A tryptophan in a loop near the C-terminus, with proline, serine and threonine close by in the sequence, marks this site on a YdhG-like domain-containing protein from Flavobacterium piscinae. The binder is a 118-residue nanobody. All structures and outcomes here are computed, and none is measured.

Target sequence: MKSESVKTWIDGIKPEHGIMAQKVDGLIKELIPDIQFTTKWHKPSQPLGVPFYGLTDKGWIIAMWSFKNEFAVGFIAGTLLDPEPPVTKMSGPWNRNSNYKARRIDIKNESEFDEKLIRSWIEQAKKLPGWSTIE

Starting nanobody: EVQLQASGGGLVQPGGSLRLSCAASGISVRKNVMSWYRQAPGKQREVVATIFGIGYTLYQDSVEGRFTISRDMAKNTVYLQMNSLKPEDTAVYFCNAFSIDEEPEEYWGQGTQVTVSS

The predicted pose of the binder on its target:
């Protein structure tokens, strides 16, 4: 399935993280009506994969994680965002290209969910390239 | 199997030009992030230029205005046009591909030597 719903992923994670994921999904769809969704990097320890949001002409630009204690939103063009999202250490090849580095925000609970900031980052991110094209 | 074949290096005088090529197989230069890196003797490998799937390009400050990354979709090949070459551009140049589709994977070509000397 090319255009999938995030509901399956949300239903499979911690309810508290699911509430925040629903908020992020809602903001993305409000600000980017043509956004596409998929899950990537499925493995036994991560059977639901990692959600990615993208645009046909820009590629995959936003991702989400549900860690043990924190929900996270990642931006592929993170170093180009103002303010830069605070988490710089990300696993794997995310930080290998010194010209262009993803950034992440980790959110413990809803009281730390800054909707205005996340909205601003989504508005910026939709104008920036992702790593891989879609299709 | 992904393969990246870099070529086009050589000896050139300061102020000269070279064009590097990276022929790719098993991976699409259109779909993925393609980069040129270089490594000078005694230094760490550093990114020089990057082209994203949508055509967006980024350059290291020291080469911006002199180097141009481009690609030919029909040949599945990435290029680095290097103009106004300086002795400090002397390095082994490597083609790199980064894909996040099924798994985040990074692929490297064999290096091609560029030497800028009078």
């Amino acid at each position: 399935m090319k255009s999938e719903s995030v509901k399956t992923w949300i239903d499979g994670i911690k309810p508290e993280h699911g509430i925040m994921a629903q908020k992020v999904d809602g903001l993305i769809k409000e600000l980017i009506p043509d956004i596409q969704f998929t899950t990537k990097w499925h493995k036994p320890s991560q059977p639901l994969g990692v959600p990615f949001y993208g645009l046909t002409d820009k590629g995959w630009i936003i991702a989400m994680w549900s860690f043990k204690n924190e929900f996270a939103v990642g931006f592929i063009a993170g170093t180009l965002l103002d303010p830069e999202p605070p988490v710089t250490k990300m696993s794997g090849p995310w930080n290998r290209n010194s010209n262009y580095k993803a950034r992440r925000i980790d959110i413990k609970n809803e009281s730390e969910f800054d909707e205005k900031l996340i909205r601003s980052w989504i508005e910026q991110a939709k104008k920036l390239p992702g790593w891989s094209t879609i299709e | 199997e992904v393969q990246l074949q870099a070529s086009g290096g050589g000896l050139v005088q300061p102020g000269g030009s070279l064009r590097l090529s990276c022929a790719a197989s098993g991976i699409s230069v259109r779909k993925n992030v393609m980069s040129w890196y270089r490594q000078a003797p005694g230094k760490q490998r550093e990114v020089v230029a990057t082209i994203f799937g949508i055509g967006y390009t980024l350059y290291q400050d020291s080469v911006e205005g002199r180097f141009t990354i481009s690609r030919d979709m029909a040949k599945n090949t990435v290029y680095l046009q290097m103009n106004s070459l300086k002795p400090e551009d002397t390095a082994v140049y490597f083609c790199n591909a980064f894909s996040i589709d099924e798994e985040p994977e990074e692929y490297w070509g064999q290096g091609t030597q560029v030497t800028v000397s009078s």

Numbering runs sequentially along each chain rather than following an antibody scheme. Every substitution is in the binder, and each mutant is made from and compared with the incumbent, the best design so far.

## Positions 52 and 53

Problem: What do F52->P and G53->P do in CDR2?

Solution: Predicted binding is much stronger, and this mutant becomes the incumbent. P52 keeps the phenylalanine's contact with target Y100 and adds P129. Where glycine only grazed target T133, P53 rests against both S132 and T133. Binder Y37 and T50 gain hydrogen bonds to target N97 and N99 respectively, although binder I54 and E106 lose some packing. The prolines may stiffen the loop in a fitting shape, but neither can be credited alone.

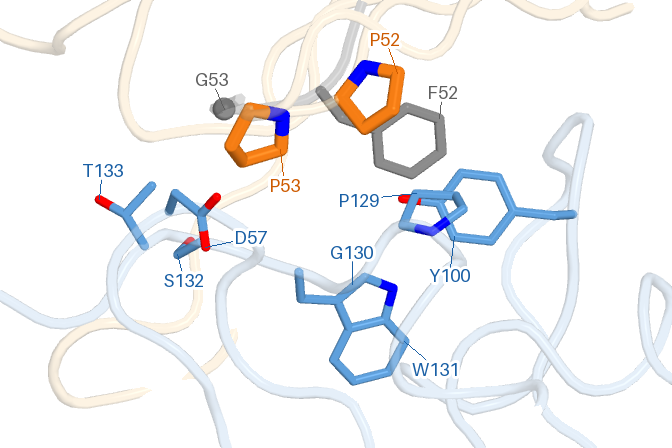
F52->P and G53->P near target Y100, P129, S132 and T133, with old side chains gray, new ones orange and target residues blue. Here and below, any dashes link polar atoms that lie close in one sampled model; the text counts only contacts that most of the models share.

## Positions 50 and 58

Problem: How do T50->Q and L58->F fare in CDR2?

Solution: They are expected to hurt badly. In the incumbent, T50 hydrogen-bonds to target N99, and L58 lies against target L80, N99 and Y100. Both replacements are larger and may crowd this patch. The mutant has no reliable predicted pose, so its contacts are unknown.

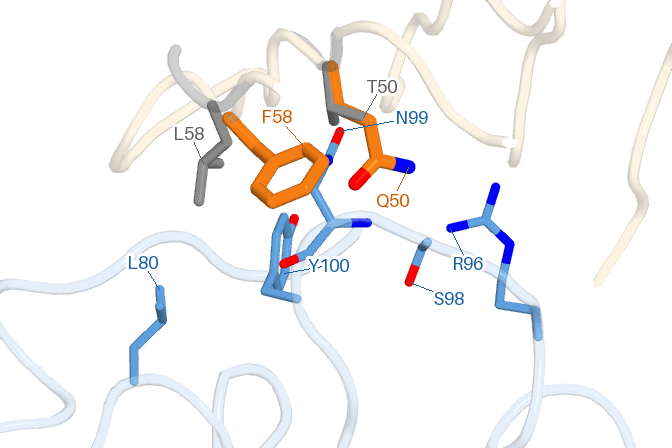
T50->Q and L58->F with target L80, N99 and Y100.

## Leucine and alanine in CDR2

Problem: What follows from P52->L with P53->A?

Solution: The mutant is far less likely to bind, by the model, and cannot be placed with confidence. The prolines cover target Y100, P129, S132 and T133. Leucine and alanine are also nonpolar, so the loss may lie in ring shape and backbone restraint.

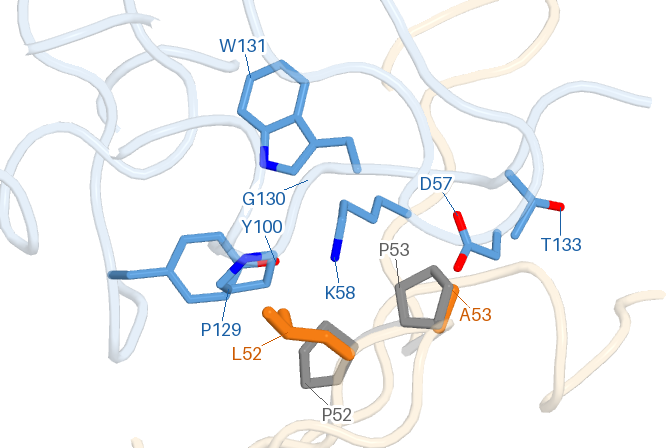
P52->L and P53->A with target Y100, P129 and T133.

## Positions 31 and 53

Problem: What about K31->L in CDR1 with P53->R in CDR2?

Solution: This pair is predicted to be strongly deleterious. Both original residues meet target T133, K31 through a backbone hydrogen bond and P53 through packing. Leucine could in principle keep that bond, while arginine may be too long for the proline's place, but their effects are not separated.

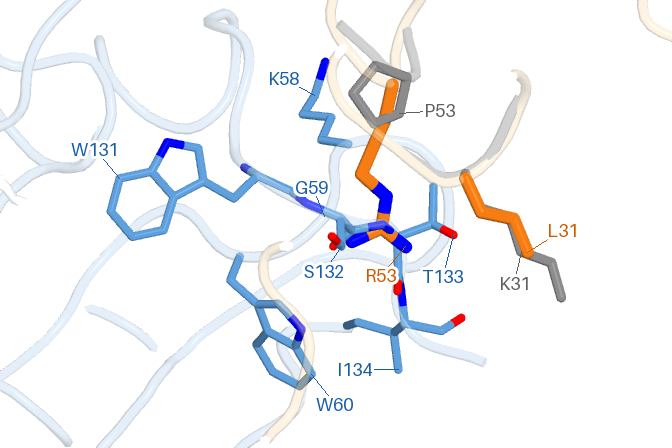
K31->L and P53->R with target W131, S132 and T133.

## Position 104

Problem: How does P104->F affect CDR3?

Solution: It is expected to reduce affinity sharply. The compact proline sits against target W41 and P93. Phenylalanine may be too bulky there, or may let the loop change shape.

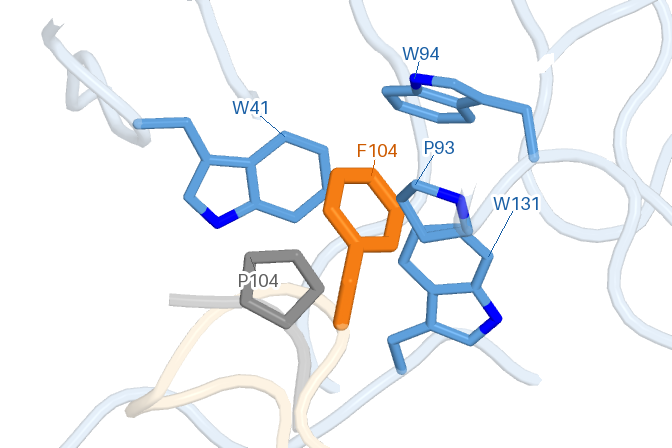
P104->F with target W41 and P93.

## Alanine at 58

Problem: What is the effect of L58->A?

Solution: Predicted binding is much weaker, with no convincing pose. Alanine's methyl group probably cannot span target L80, N99 and Y100 as leucine does.

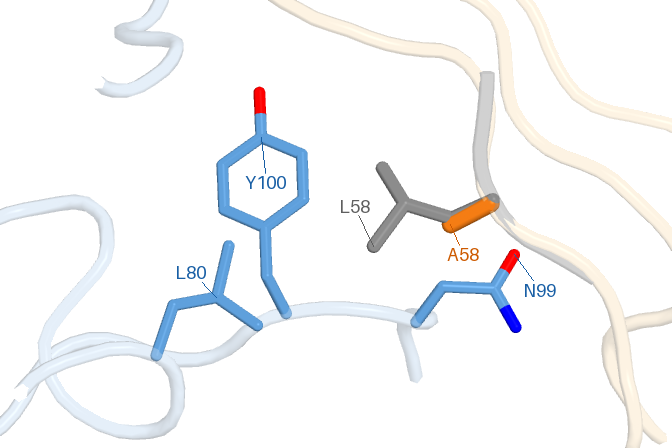
L58->A with target L80, N99 and Y100.

## Position 56

Problem: What happens with Y56->L in CDR2?

Solution: The model makes binding far less likely. The tyrosine lies against target L128 and P129. Aromatic rings stack well on proline, and branched leucine may be a poor substitute for that flat face.

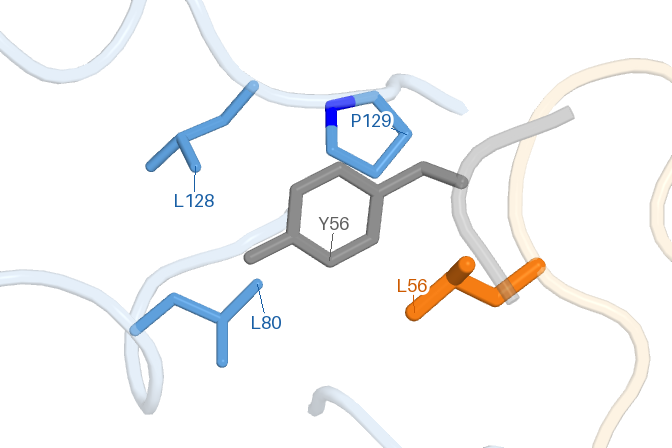
Y56->L with target L80, L128 and P129.

## Position 98

Problem: How does F98->I fare in CDR3?

Solution: It is expected to hurt greatly. Binder F98 touches target P93, R96 and W131, all good partners for an aromatic ring. Isoleucine preserves hydrophobicity, which suggests that reach and flatness matter too.

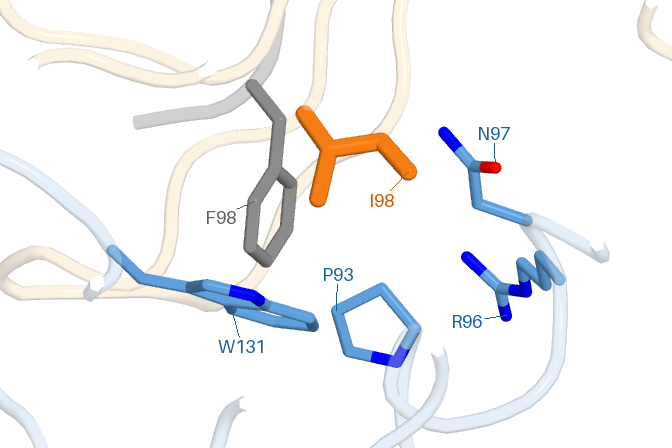
F98->I with target P93, R96 and W131.

## Positions 58 and 101

Problem: What comes of L58->K with D101->E in CDR3?

Solution: Predicted affinity falls steeply. Lysine brings a charge to the leucine's partly hydrophobic patch around target L80 and Y100. Glutamate lengthens binder D101, which has a backbone-mediated hydrogen bond with target K40. Either could be responsible.

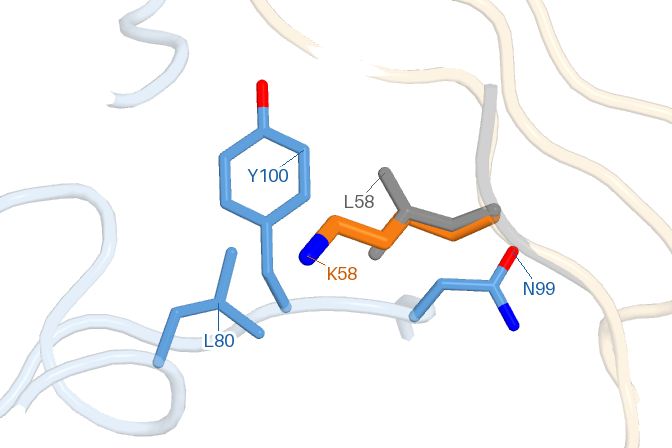
L58->K with target L80, N99 and Y100.

## Aspartate at 58

Problem: What does L58->D do?

Solution: The substitution is predicted to be highly deleterious. Aspartate is short and costly to strip of water, so it probably suits target L80 and Y100 poorly. With the alanine result, this points to a need for leucine's nonpolar bulk.

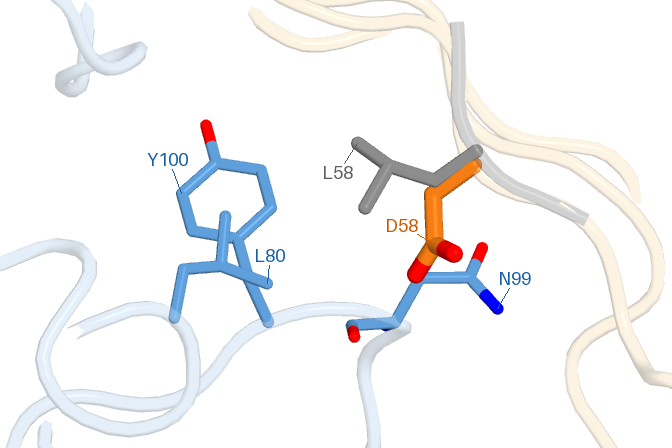
L58->D with target L80, N99 and Y100.

## Positions 31 and 104

Problem: How do K31->Q and P104->W fare together?

Solution: Binding is predicted to be far weaker. Glutamine removes a charge beside target T133, and tryptophan puts a large ring where proline meets target W41 and P93. The earlier phenylalanine result makes position 104 a plausible cause, without clearing glutamine.

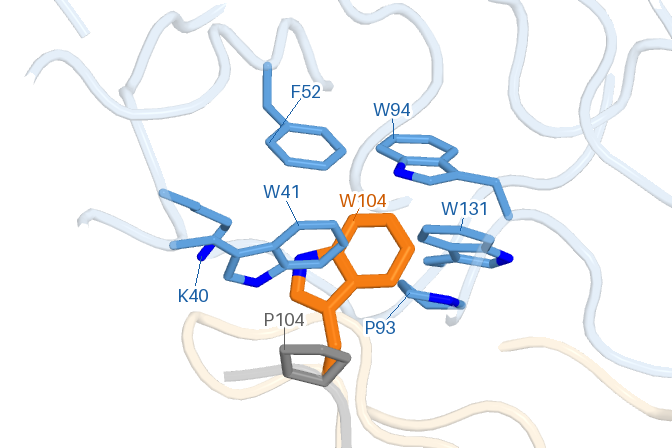
P104->W with target W41 and P93.

## Positions 32 and 100

Problem: What results from N32->L in CDR1 and I100->E in CDR3?

Solution: They are expected to reduce affinity severely. Binder N32 hydrogen-bonds to target S132, which a leucine side chain cannot do. Binder I100 nestles among target K40, W41, F52, W60 and W131, a largely aromatic pocket where a carboxylate is probably unwelcome.

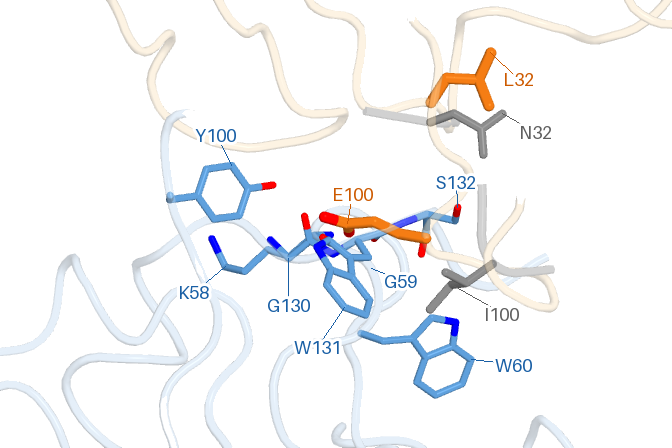
N32->L and I100->E with target W60, W131 and S132.

## Positions 56 and 106

Problem: What if Y56->L is paired with E106->Q in CDR3?

Solution: The mutant is much less likely to bind, by the model. Glutamine lacks the charge for E106's salt bridge with target R96. However, losing the tyrosine beside target L128 and P129 is already very costly alone, so the bridge's worth remains unknown.

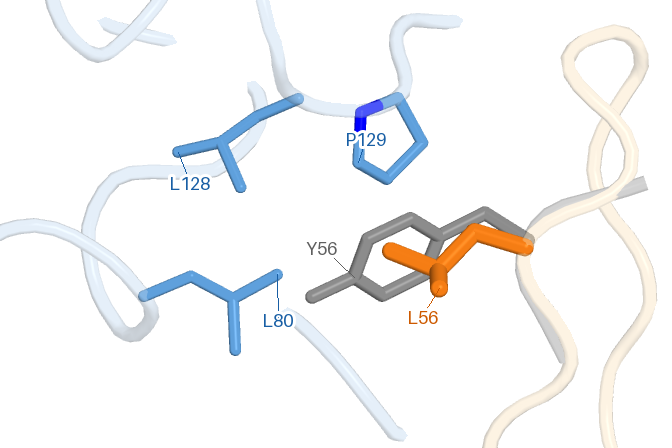
Y56->L with target L80, L128 and P129.

## Positions 50 and 59

Problem: What do T50->H and Y59->N do in CDR2?

Solution: A large loss of binding is predicted. Binder Y59 only brushes target N99, whereas T50 both packs against it and hydrogen-bonds to it. Histidine, like glutamine earlier, may be too large, though neither is tried alone.

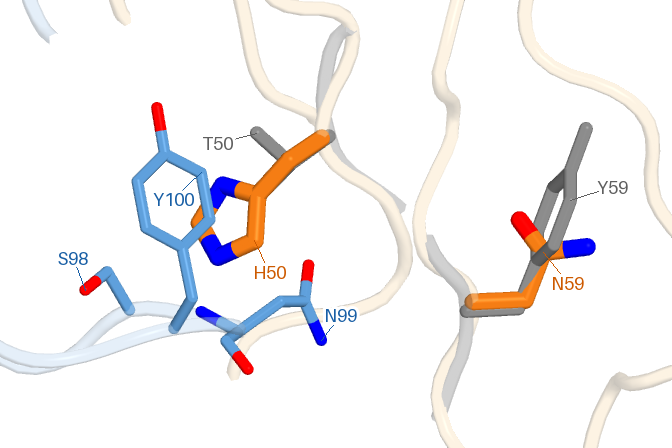
T50->H and Y59->N with target S98, N99 and Y100.

## Position 54

Problem: What is the effect of I54->G in CDR2?

Solution: It is expected to help, and the mutant becomes the incumbent. Isoleucine's contacts with target K58 and P129 give way to a main-chain hydrogen bond between G54 and target D57. Binder K31 and Y37 also gain packing against target T133 and N97 respectively. Glycine's flexibility may let the backbone after the two prolines turn toward the target.

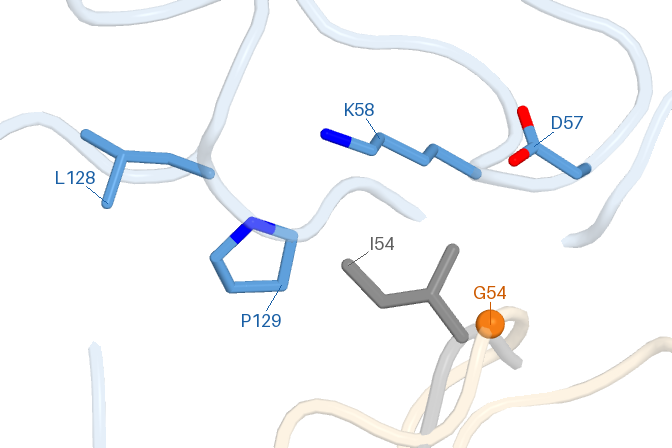
I54->G with target D57, K58 and P129.

## Position 31

Problem: How does K31->R fare in CDR1?

Solution: Predicted binding is stronger, and the substitution is kept. Arginine retains lysine's backbone bond to target T133 and its packing against T133 and E135, and adds another hydrogen bond to T133. Binder P53 also gains contact with target W131. The guanidinium group offers more hydrogen-bond donors at the same charge, which may explain the gain.

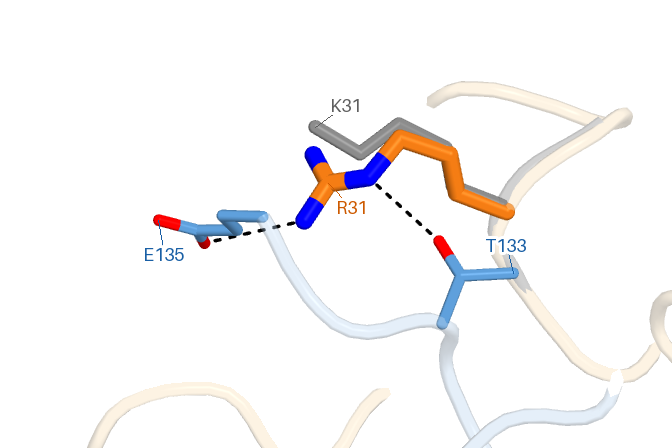
K31->R with target T133 and E135.

## What the target wants

The best design carries K31->R, F52->P, G53->P and I54->G. It has a confidently modelled interface and is predicted to bind much more strongly than the start.

Final nanobody: EVQLQASGGGLVQPGGSLRLSCAASGISVRRNVMSWYRQAPGKQREVVATIPPGGYTLYQDSVEGRFTISRDMAKNTVYLQMNSLKPEDTAVYFCNAFSIDEEPEEYWGQGTQVTVSS

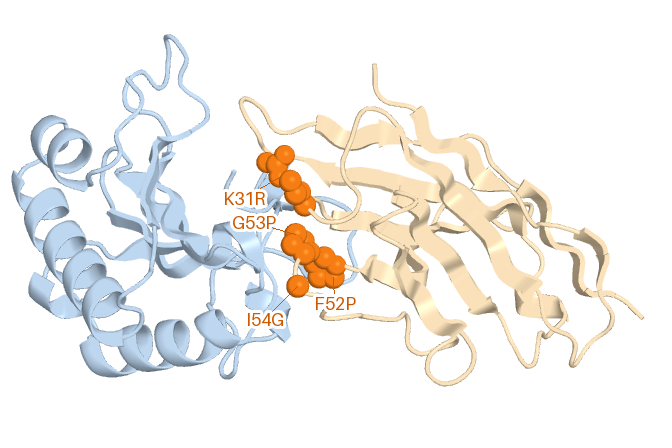
The whole final complex, with the target pale blue, the binder pale orange and side chains that differ from the start as orange spheres.

Along the target's C-terminal loop, the predictions favor a binder with prolines at 52 and 53, a glycine at 54 whose backbone reaches target D57, and an arginine at 31 bonding to target T133. They also favor aromatic rings at binder 56, against target L128 and P129, and at binder 98, against target P93, R96 and W131. Leucine suits binder 58, beside target L80 and Y100, and compact proline suits binder 104, beside target W41.

Other contacts are less certain because their substitutions come only in pairs. The favored design keeps hydrophobic I100 in the target's aromatic pocket, along with polar links from binder N32, T50, D101 and E106 to target S132, N99, K40 and R96 respectively.

The predictions argue against swapping the rings at binder 56 and 98 for branched side chains, shrinking or charging 58, and placing a large aromatic at 104.